Nanobody replacements against a barstar domain-containing protein

Target, a barstar (barnase inhibitor) domain-containing protein from Actinomycetes: MDEVIEVLRREFEAEEGSFLLRLRGDLEWDRTAFSRLERAMRTACECSQGSEKLDRWLAEGFYEIATWVPVWTSHPNFPRPTPAAYYEDCTERISDLAGWFFRGWHNYGEGYQWSDV

Starting binder, a nanobody (VHH): QVQLVESGGGLVQPGGSLRLSCAASGFPSRMYSPLLMGWFRQAPGQGLEAVAAINVWKGTTYYADSVKGRFTISRDNSKNTLYLQMNSLRAEDTAVYYCAANLFSKEPLSPDYDYWGQGTLVTVSS

Folding the sequences together gives this model.
């Protein structure tokens, strides 16, 4: 829990090594950093199950990632990762995780296995 | 809509100083912000010349050789304002100075920026 919260804090603040800093500062899709972010977001959704309250800073971070990463990386000049299917799976994943975080449920039925992208 | 508004231009004597400001607004979020911001200048009858640039995310600064050591680019994150401190001004620095912002190019001193201000005139004369 505390480790996941610290990972998300560093990511949402775009600290050194974060996916966001690599994406915005270097125009690079860092696949390892994305996986770390995705796992932390997923774990935060799992840990928030049953809660009626969300921390504002977490909600802001999920909103910003899910809203702006796809918009920004869809620009014709952005060097999107290959294959295109990987990129599309990643953007779908962050959308799905944001939806899960905000609603407290997801559309994949009980027992669904969340694999790495 | 994205807007860049320069201010601080004017008349100054050689050896003097000026500080230019560029207020940026209309970017829809902190995460959808420019990669680079920069200052360019154009003297009458001349082409556009890069002056200085800053990587908004990493803080790295870049300077044209003609201004290195005399000009300092900086940014106030809280006000979303870009600055150019110009010291030891020379007649050759006379130009219209433009603020520019670039979302996607890694070439800080190339003039292919996405957004441009209207410019502010700096005149250095005795």
């Amino acid at each position: 829990m505390d480790e996941v919260i610290e990972v998300l804090r560093r990511e949402f603040e775009a600290e050194e090594g974060s996916f966001l800093l690599r994406l915005r500062g270097d125009l690079e899709w860092d696949r390892t950093a994305f996986s770390r972010l995705e796992r932390a977001m997923r774990t935060a959704c799992e840990c928030s199950q049953g809660s009626e309250k969300l921390d504002r800073w977490l909600a802001e971070g999920f909103y910003e990632i899910a809203t702006w990463v796809p918009v920004w990386t869809s620009h014709p000049n952005f060097p999107r990762p290959t294959p295109a299917a990987y990129y599309e799976d990643c953007t779908e994943r962050i959308s799905d995780l944001a939806g899960w975080f905000f609603r407290g449920w997801h559309n994949y039925g009980e027992g669904y296995q969340w694999s790495d992208v | 809509q994205v807007q860049l508004v320069e201010s601080g231009g004017g008349l100054v004597q050689p050896g003097g100083s000026l500080r230019l400001s560029c207020a940026a607004s209309g970017f829809p979020s902190r995460m959808y912000s420019p990669l680079l911001m920069g200052w360019f200048r154009q003297a009458p009858g001349q082409g556009l010349e890069a002056v200085a640039a800053i990587n908004v995310w990493k803080g790295t600064t870049y300077y044209a050789d003609s201004v290195k050591g005399r000009f300092t680019i900086s940014r106030d994150n809280s006000k979303n304002t870009l600055y150019l401190q110009m010291n030891s001004l020379r007649a050759e620095d006379t130009a219209v100075y433009y603020c520019a912002a670039n979302l996607f190019s890694k070439e800080p001193l190339s003039p292919d920026y996405d957004y441009w201000g209207q410019g502010t005139l700096v005149t250095v004369s005795s």

The site was mostly helical. The binder's CDR1 lay against target L20, E64, I65, W68 and W72, CDR2 met target A14, L20 and R24 to D26, and CDR3 reached target D26, L27, W72 and H75. Numbering runs sequentially along each chain, without an antibody scheme, and residues are the binder's unless assigned to the target. All structures and outcomes here were computed, and none was measured in an assay.

1. L35K+N55Q+S105E. L35 had rested on target G25 and L27, N55 had hydrogen-bonded to the target G25 backbone, and S105 had grazed target L27. The modelled interface deteriorated sharply, leaving the starting design as the baseline. No reliable pose emerged. A charge beside the target's leucine may have been costly, though the three effects were inseparable.

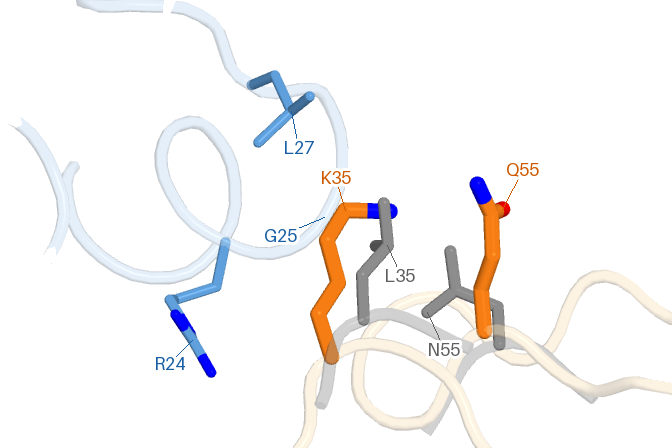
L35K and N55Q, with old side chains in gray, new ones in orange, and target R24, G25 and L27 in blue. In every panel, a dashed line is a polar contact in that particular model; the discussion ignores those that don't recur across predictions.

2. R30E+K58R+K106L. R30 had hydrogen-bonded to the target F12 backbone, and K58 had touched target G25 and formed a salt bridge with target D26. K106 had lain on target D26 and L27, bonding to the former's backbone. The candidate was superior by the score and became the baseline. R58 bridged both target E16 and D26 and lay on target L21 and G25, despite the target's positive R22 nearby. L106 kept the packing, E30 had no lasting partner, and W57 gained target W72. Arginine's broad charged group, able to span two acids, may have contributed.

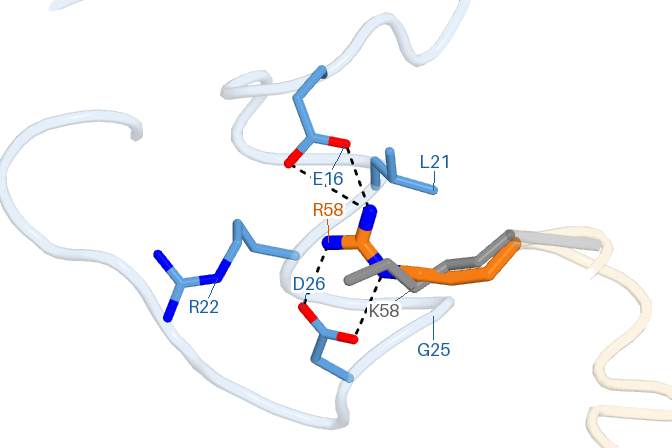
K58R with target E16, L21, R22, G25 and D26.

3. Y32L+W57D+R58K. In the new baseline, Y32 had touched target V71, W57 had covered target R24, G25 and W72, and R58 had paired with both acids. The set was expected to hurt badly and was dropped. The binder could not be placed with confidence, plausibly because a small, charged aspartate could not cover the surface that tryptophan had.

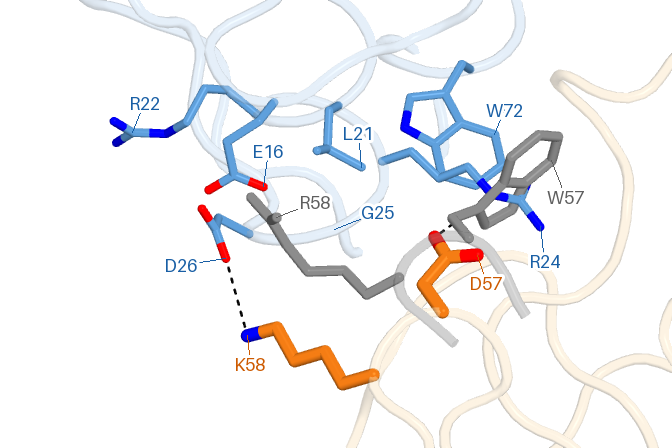
R58K and W57D with target E16, R24, G25, D26 and W72.

4. M31F+R58K. M31 had contacted target W68, V71 and W72, its backbone bonding to the last, while R58 had bridged target E16 and D26. Predicted affinity was about unchanged, and the baseline stood. F31 lay against target L20, E64, W68 and W72, and K58 kept only the salt bridge to target D26. Either the second bridge mattered little or the new ring offset its loss.

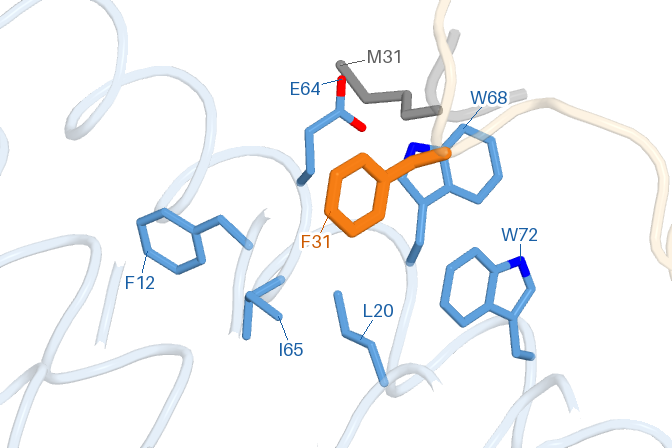
M31F with target L20, E64, W68 and W72, the old binder overlaid on the new pose.

5. E30D+S33R. Neither old residue had held a persistent target contact. The candidate was roughly level by the score and was not kept. D30 remained free, R33 bonded through its backbone to target R24, and W57 picked up target L21. Neither new side chain found a partner, which probably explained the indifference.

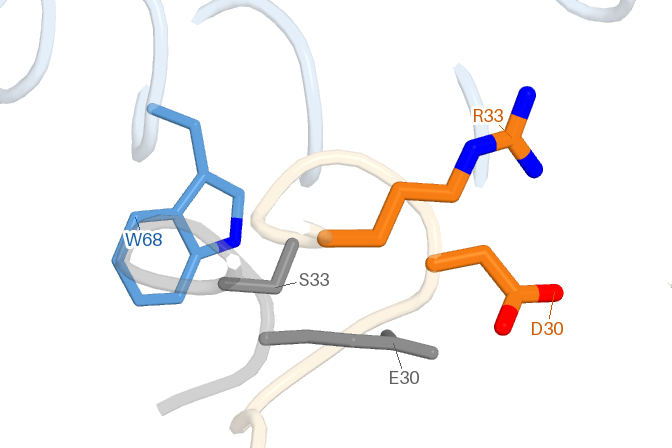
S33R and E30D with target W68.

6. R58P+F104I+L106I. R58 had engaged target E16 and D26, F104 had leaned on target W72 and H75, and L106 on target D26 and L27. The combination was expected to reduce affinity greatly and was discarded. There was no dependable pose to inspect. Proline removed the charge and may have distorted CDR2, but either isoleucine could also have contributed.

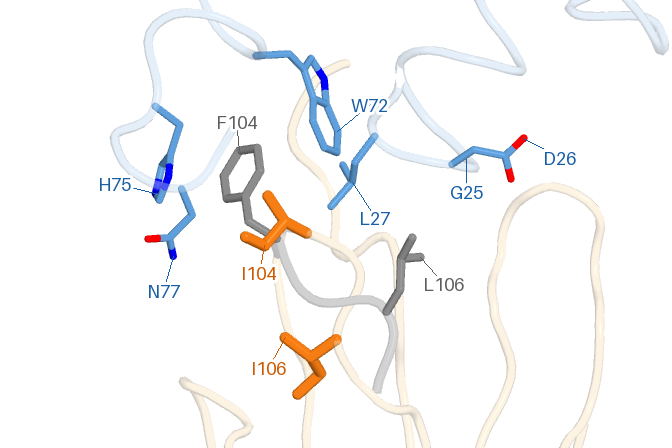
F104I and L106I overlaid on the earlier pose, with target D26, L27, W72 and H75.

7. M31L+R58K+F104P. M31 had sat against target W68, V71 and W72, R58 between the two acids, and F104 against target W72 and H75. The candidate was far inferior by the score, so the baseline held. Its placement was uncertain. Since K58 was tolerated in candidate 4, the branched leucine or the rigid proline was the likelier cause.

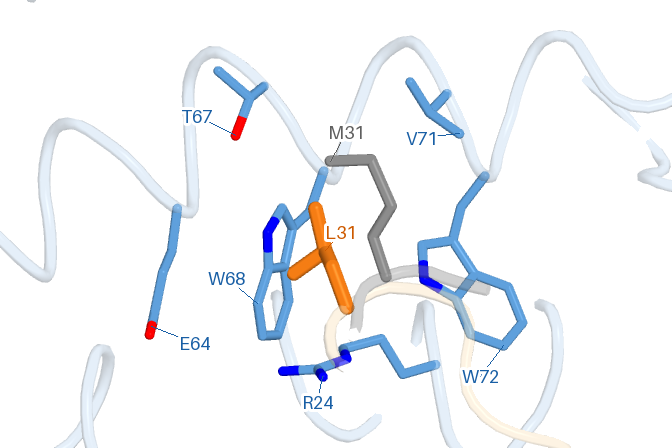
M31L overlaid on the earlier pose, with target E64, W68, V71 and W72.

8. S105N+L106K. S105 had brushed target L27, and L106 had rested on target D26 and L27. The pair was expected to make little difference and was not adopted. N105 had no stable contact. K106 regained its bond to the target D26 backbone and still touched target L27, while W57 lost target W72. Lysine's long hydrocarbon stem apparently stood in for leucine.

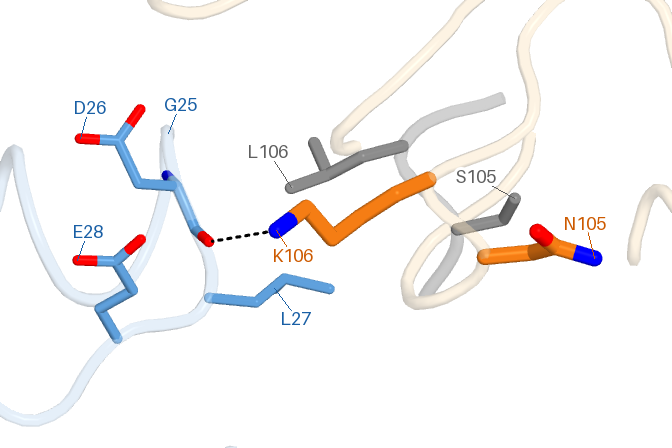
L106K and S105N with target G25, D26, L27 and E28.

9. L103F+S105G. L103 had lacked a regular partner, and S105 had only skimmed target L27. The modelled interface improved, and both replacements entered the baseline. The pose shifted: the F103 backbone bonded to target R24, N55 bonded to that residue's backbone, and L35 also settled against it. G105 grazed target H75, while M31 lost target W68 and Y32 lost target V71. Glycine's flexibility or the larger ring may have reshaped CDR3, since the ring itself showed no target packing.

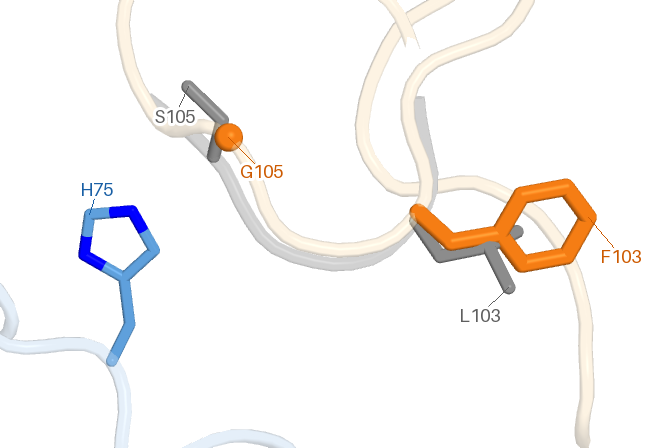
L103F and S105G with target H75, the old binder overlaid on the new pose.

10. M31L+L35Q. M31 had contacted target L20, E64 and W72, and L35 had lain on target R24 and L27. The pair was expected to reduce affinity severely and was rejected. Both new residues kept those partners, but N55 moved its bond from target R24 to G25, and W57 exchanged target W72 for G25. These modest changes did not fully explain the loss, although a polar amide against target L27 may have been unfavorable.

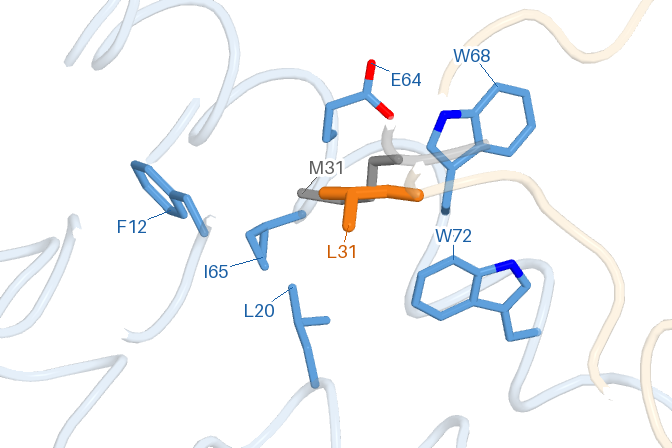
M31L with target F12, L20, E64, I65, W68 and W72.

11. W57I+F104T. W57 had spanned target A14, R24 and W72, and F104 had touched target V71. The modelled interface deteriorated greatly, and the baseline was retained. No convincing pose remained. Isoleucine probably could not reproduce tryptophan's flat face against the target arginine, though a second ring was removed at the same time.

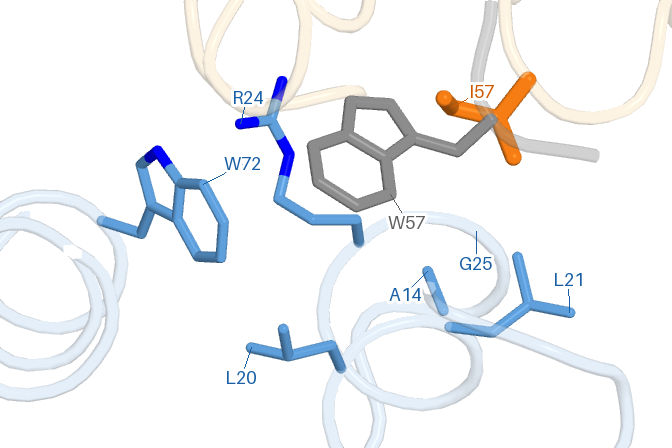
W57I with target A14, L20, R24 and W72.

12. M31Y+N55S+W57S. M31 had met target L20, E64 and W72, N55 had bonded to the target R24 backbone, and W57 had covered target A14, R24 and W72. Far inferior by the score, the candidate was set aside. Its binding mode was unresolved. Two serines likely left CDR2 too little surface, and tyrosine's share was unknown.

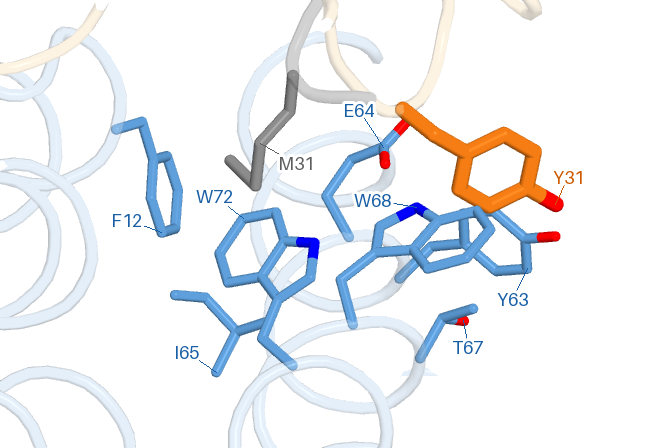
M31Y overlaid on the earlier pose, with target F12, E64, W68 and W72.

13. E30R+L36Y+F104V. E30 and L36 had made no consistent contact, and F104 had rested on target V71. The set was expected to enhance affinity and became the baseline. Its new contacts were all faint: R30 with target E64, Y36 with target L27, and V104 with target V71 and H75. They did not account for the gain, although reversing a negative charge near target E64 may have helped.

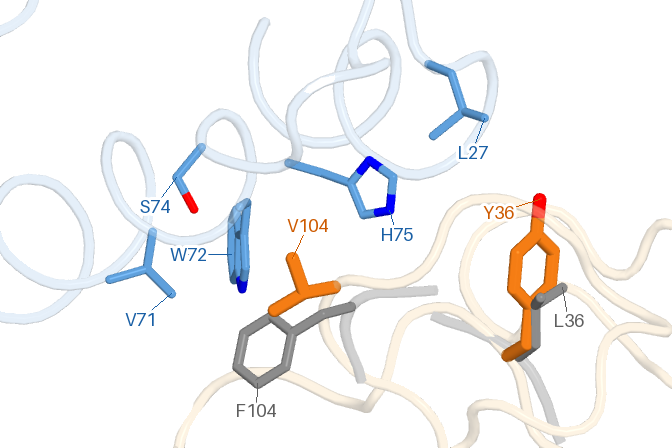
F104V and L36Y with target L27, V71, W72 and H75.

14. M31L+Y32R+R58G. In this baseline, M31 had lain on target F12, E60, G61 and E64, Y32 on target L20, E64 and W72, and R58 had bridged target E16 and D26. The candidate was expected to hurt and was not carried forward. L31 touched target L20 and E64, R32 only target W68, and G58 scarcely reached target G25. The lost salt bridges and aromatic packing were both plausible causes.

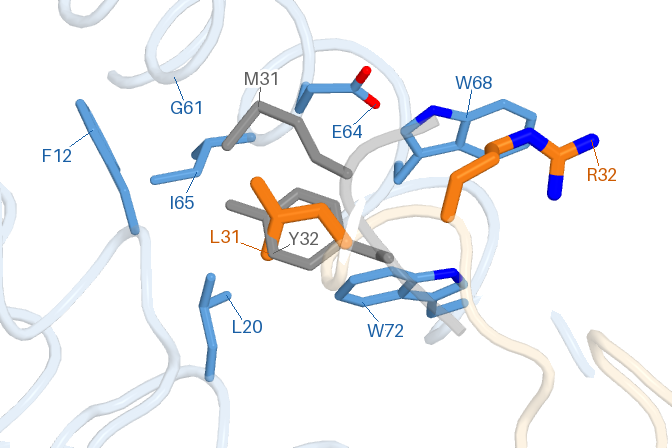
M31L and Y32R with target F12, L20, E64, W68 and W72.

15. S33Y+R58H+F103R. S33 had grazed target R24, R58 had paired with target E16 and D26, and the F103 backbone had bonded to target R24. The modelled interface deteriorated steeply, so the baseline stayed. The Y33 and R103 backbones both bonded to target R24, and R103 touched target W68. H58 offered target D26 a hydrogen bond but no salt bridge. Mostly neutral histidine probably explained only part of the drop, since the set containing G58 had fared less badly.

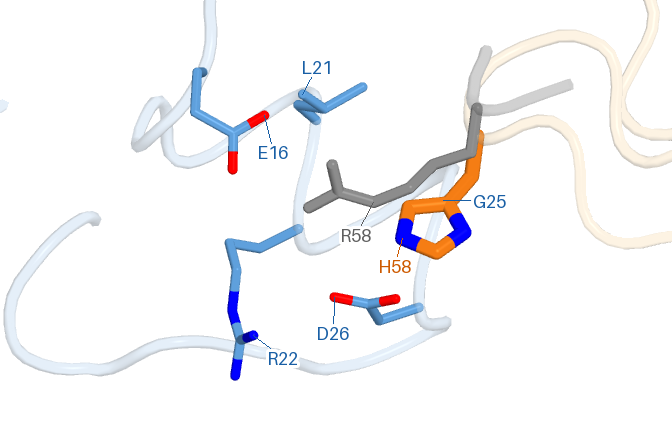
R58H with target E16, L21, R22, G25 and D26.

16. M31L+L35Q+V104P. M31 had contacted target F12, E60, G61 and E64, L35 had covered target R24 and L27, and V104 had brushed target V71 and H75. The candidate was far inferior by the score and was dropped. L31 moved toward target L20, I65 and W68, while P104 met target L27, W72 and H75 and bonded through its backbone to target N77. However, Q35 and N55 lost target R24, and W57 lost target W72. The resemblance to candidate 10 pointed to the shared M31L+L35Q pair.

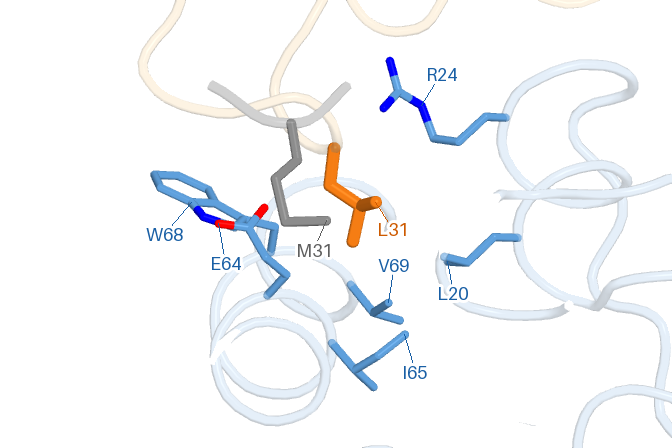
M31L with target L20, R24, E64, I65 and W68, the old binder overlaid on the new pose.

17. Y36D+R58A+F103Y. Y36 had lightly touched target L27, R58 had bridged target E16 and D26, and the F103 backbone had bonded to target R24. The set was expected to reduce affinity, and the baseline was kept. D36 had no lasting contact and A58 touched only target G25, whereas Y103 preserved the backbone bond and added target W68. The missing salt bridges were a likely cause, though not an isolated one.

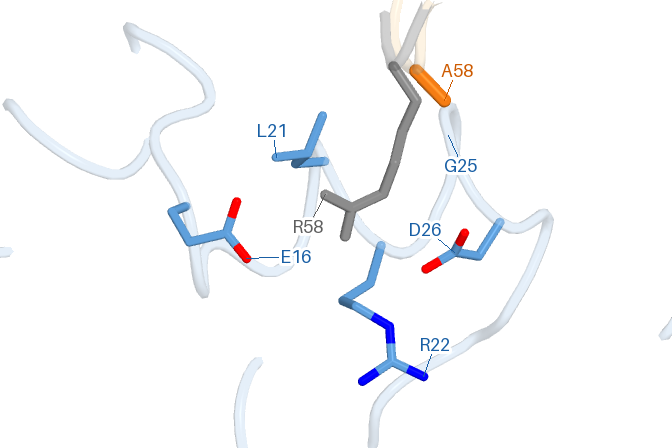
R58A with target E16, L21, R22, G25 and D26.

The best design was candidate 13, which was far superior to the start by the score and had a confidently predicted interface. With position 30 back to arginine, it carried L36Y+K58R+L103F+F104V+S105G+K106L.

Final binder: QVQLVESGGGLVQPGGSLRLSCAASGFPSRMYSPLYMGWFRQAPGQGLEAVAAINVWRGTTYYADSVKGRFTISRDNSKNTLYLQMNSLRAEDTAVYYCAANFVGLEPLSPDYDYWGQGTLVTVSS

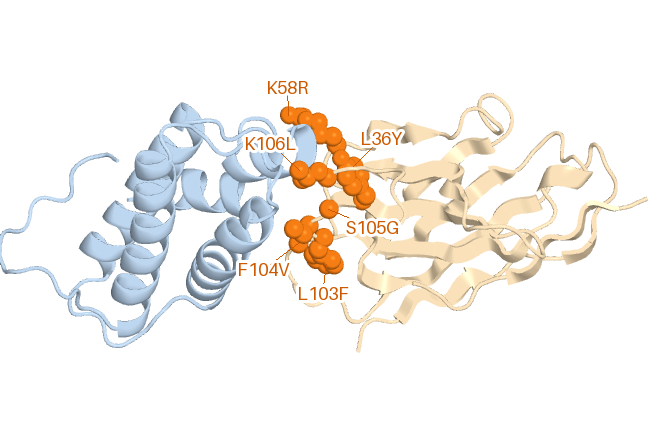
The final complex, with the target in pale blue, the binder in pale orange and side chains that differ from the start as orange spheres.

The predictions favored a binder that surrounds target R24, with W57 and L35 supplying packing, and N55 and the backbone of position 103 supplying hydrogen bonds. They favored a positive side chain at 58, where arginine reached target E16 and D26 and lysine was tolerated in one combination. In CDR1, flexible, nonpolar M31 and aromatic Y32 covered the surface around target F12, L20, E64 and W72, with P28 and S29 against target W68. Phenylalanine also appeared acceptable at 31. In CDR3, the predictions favored F103 together with G105, while 104 accepted phenylalanine or valine. L106 ended against target H75, N77 and F78, although lysine had served about equally in an earlier pose.

The predictions argued against a smaller residue at 57, a polar or charged one at 35, leucine at 31, an uncharged residue at 58, proline at 104 and replacement of N55. Every candidate with such a change was inferior by the score, but each carried other replacements too, so these cautions rest on recurring patterns rather than isolated effects.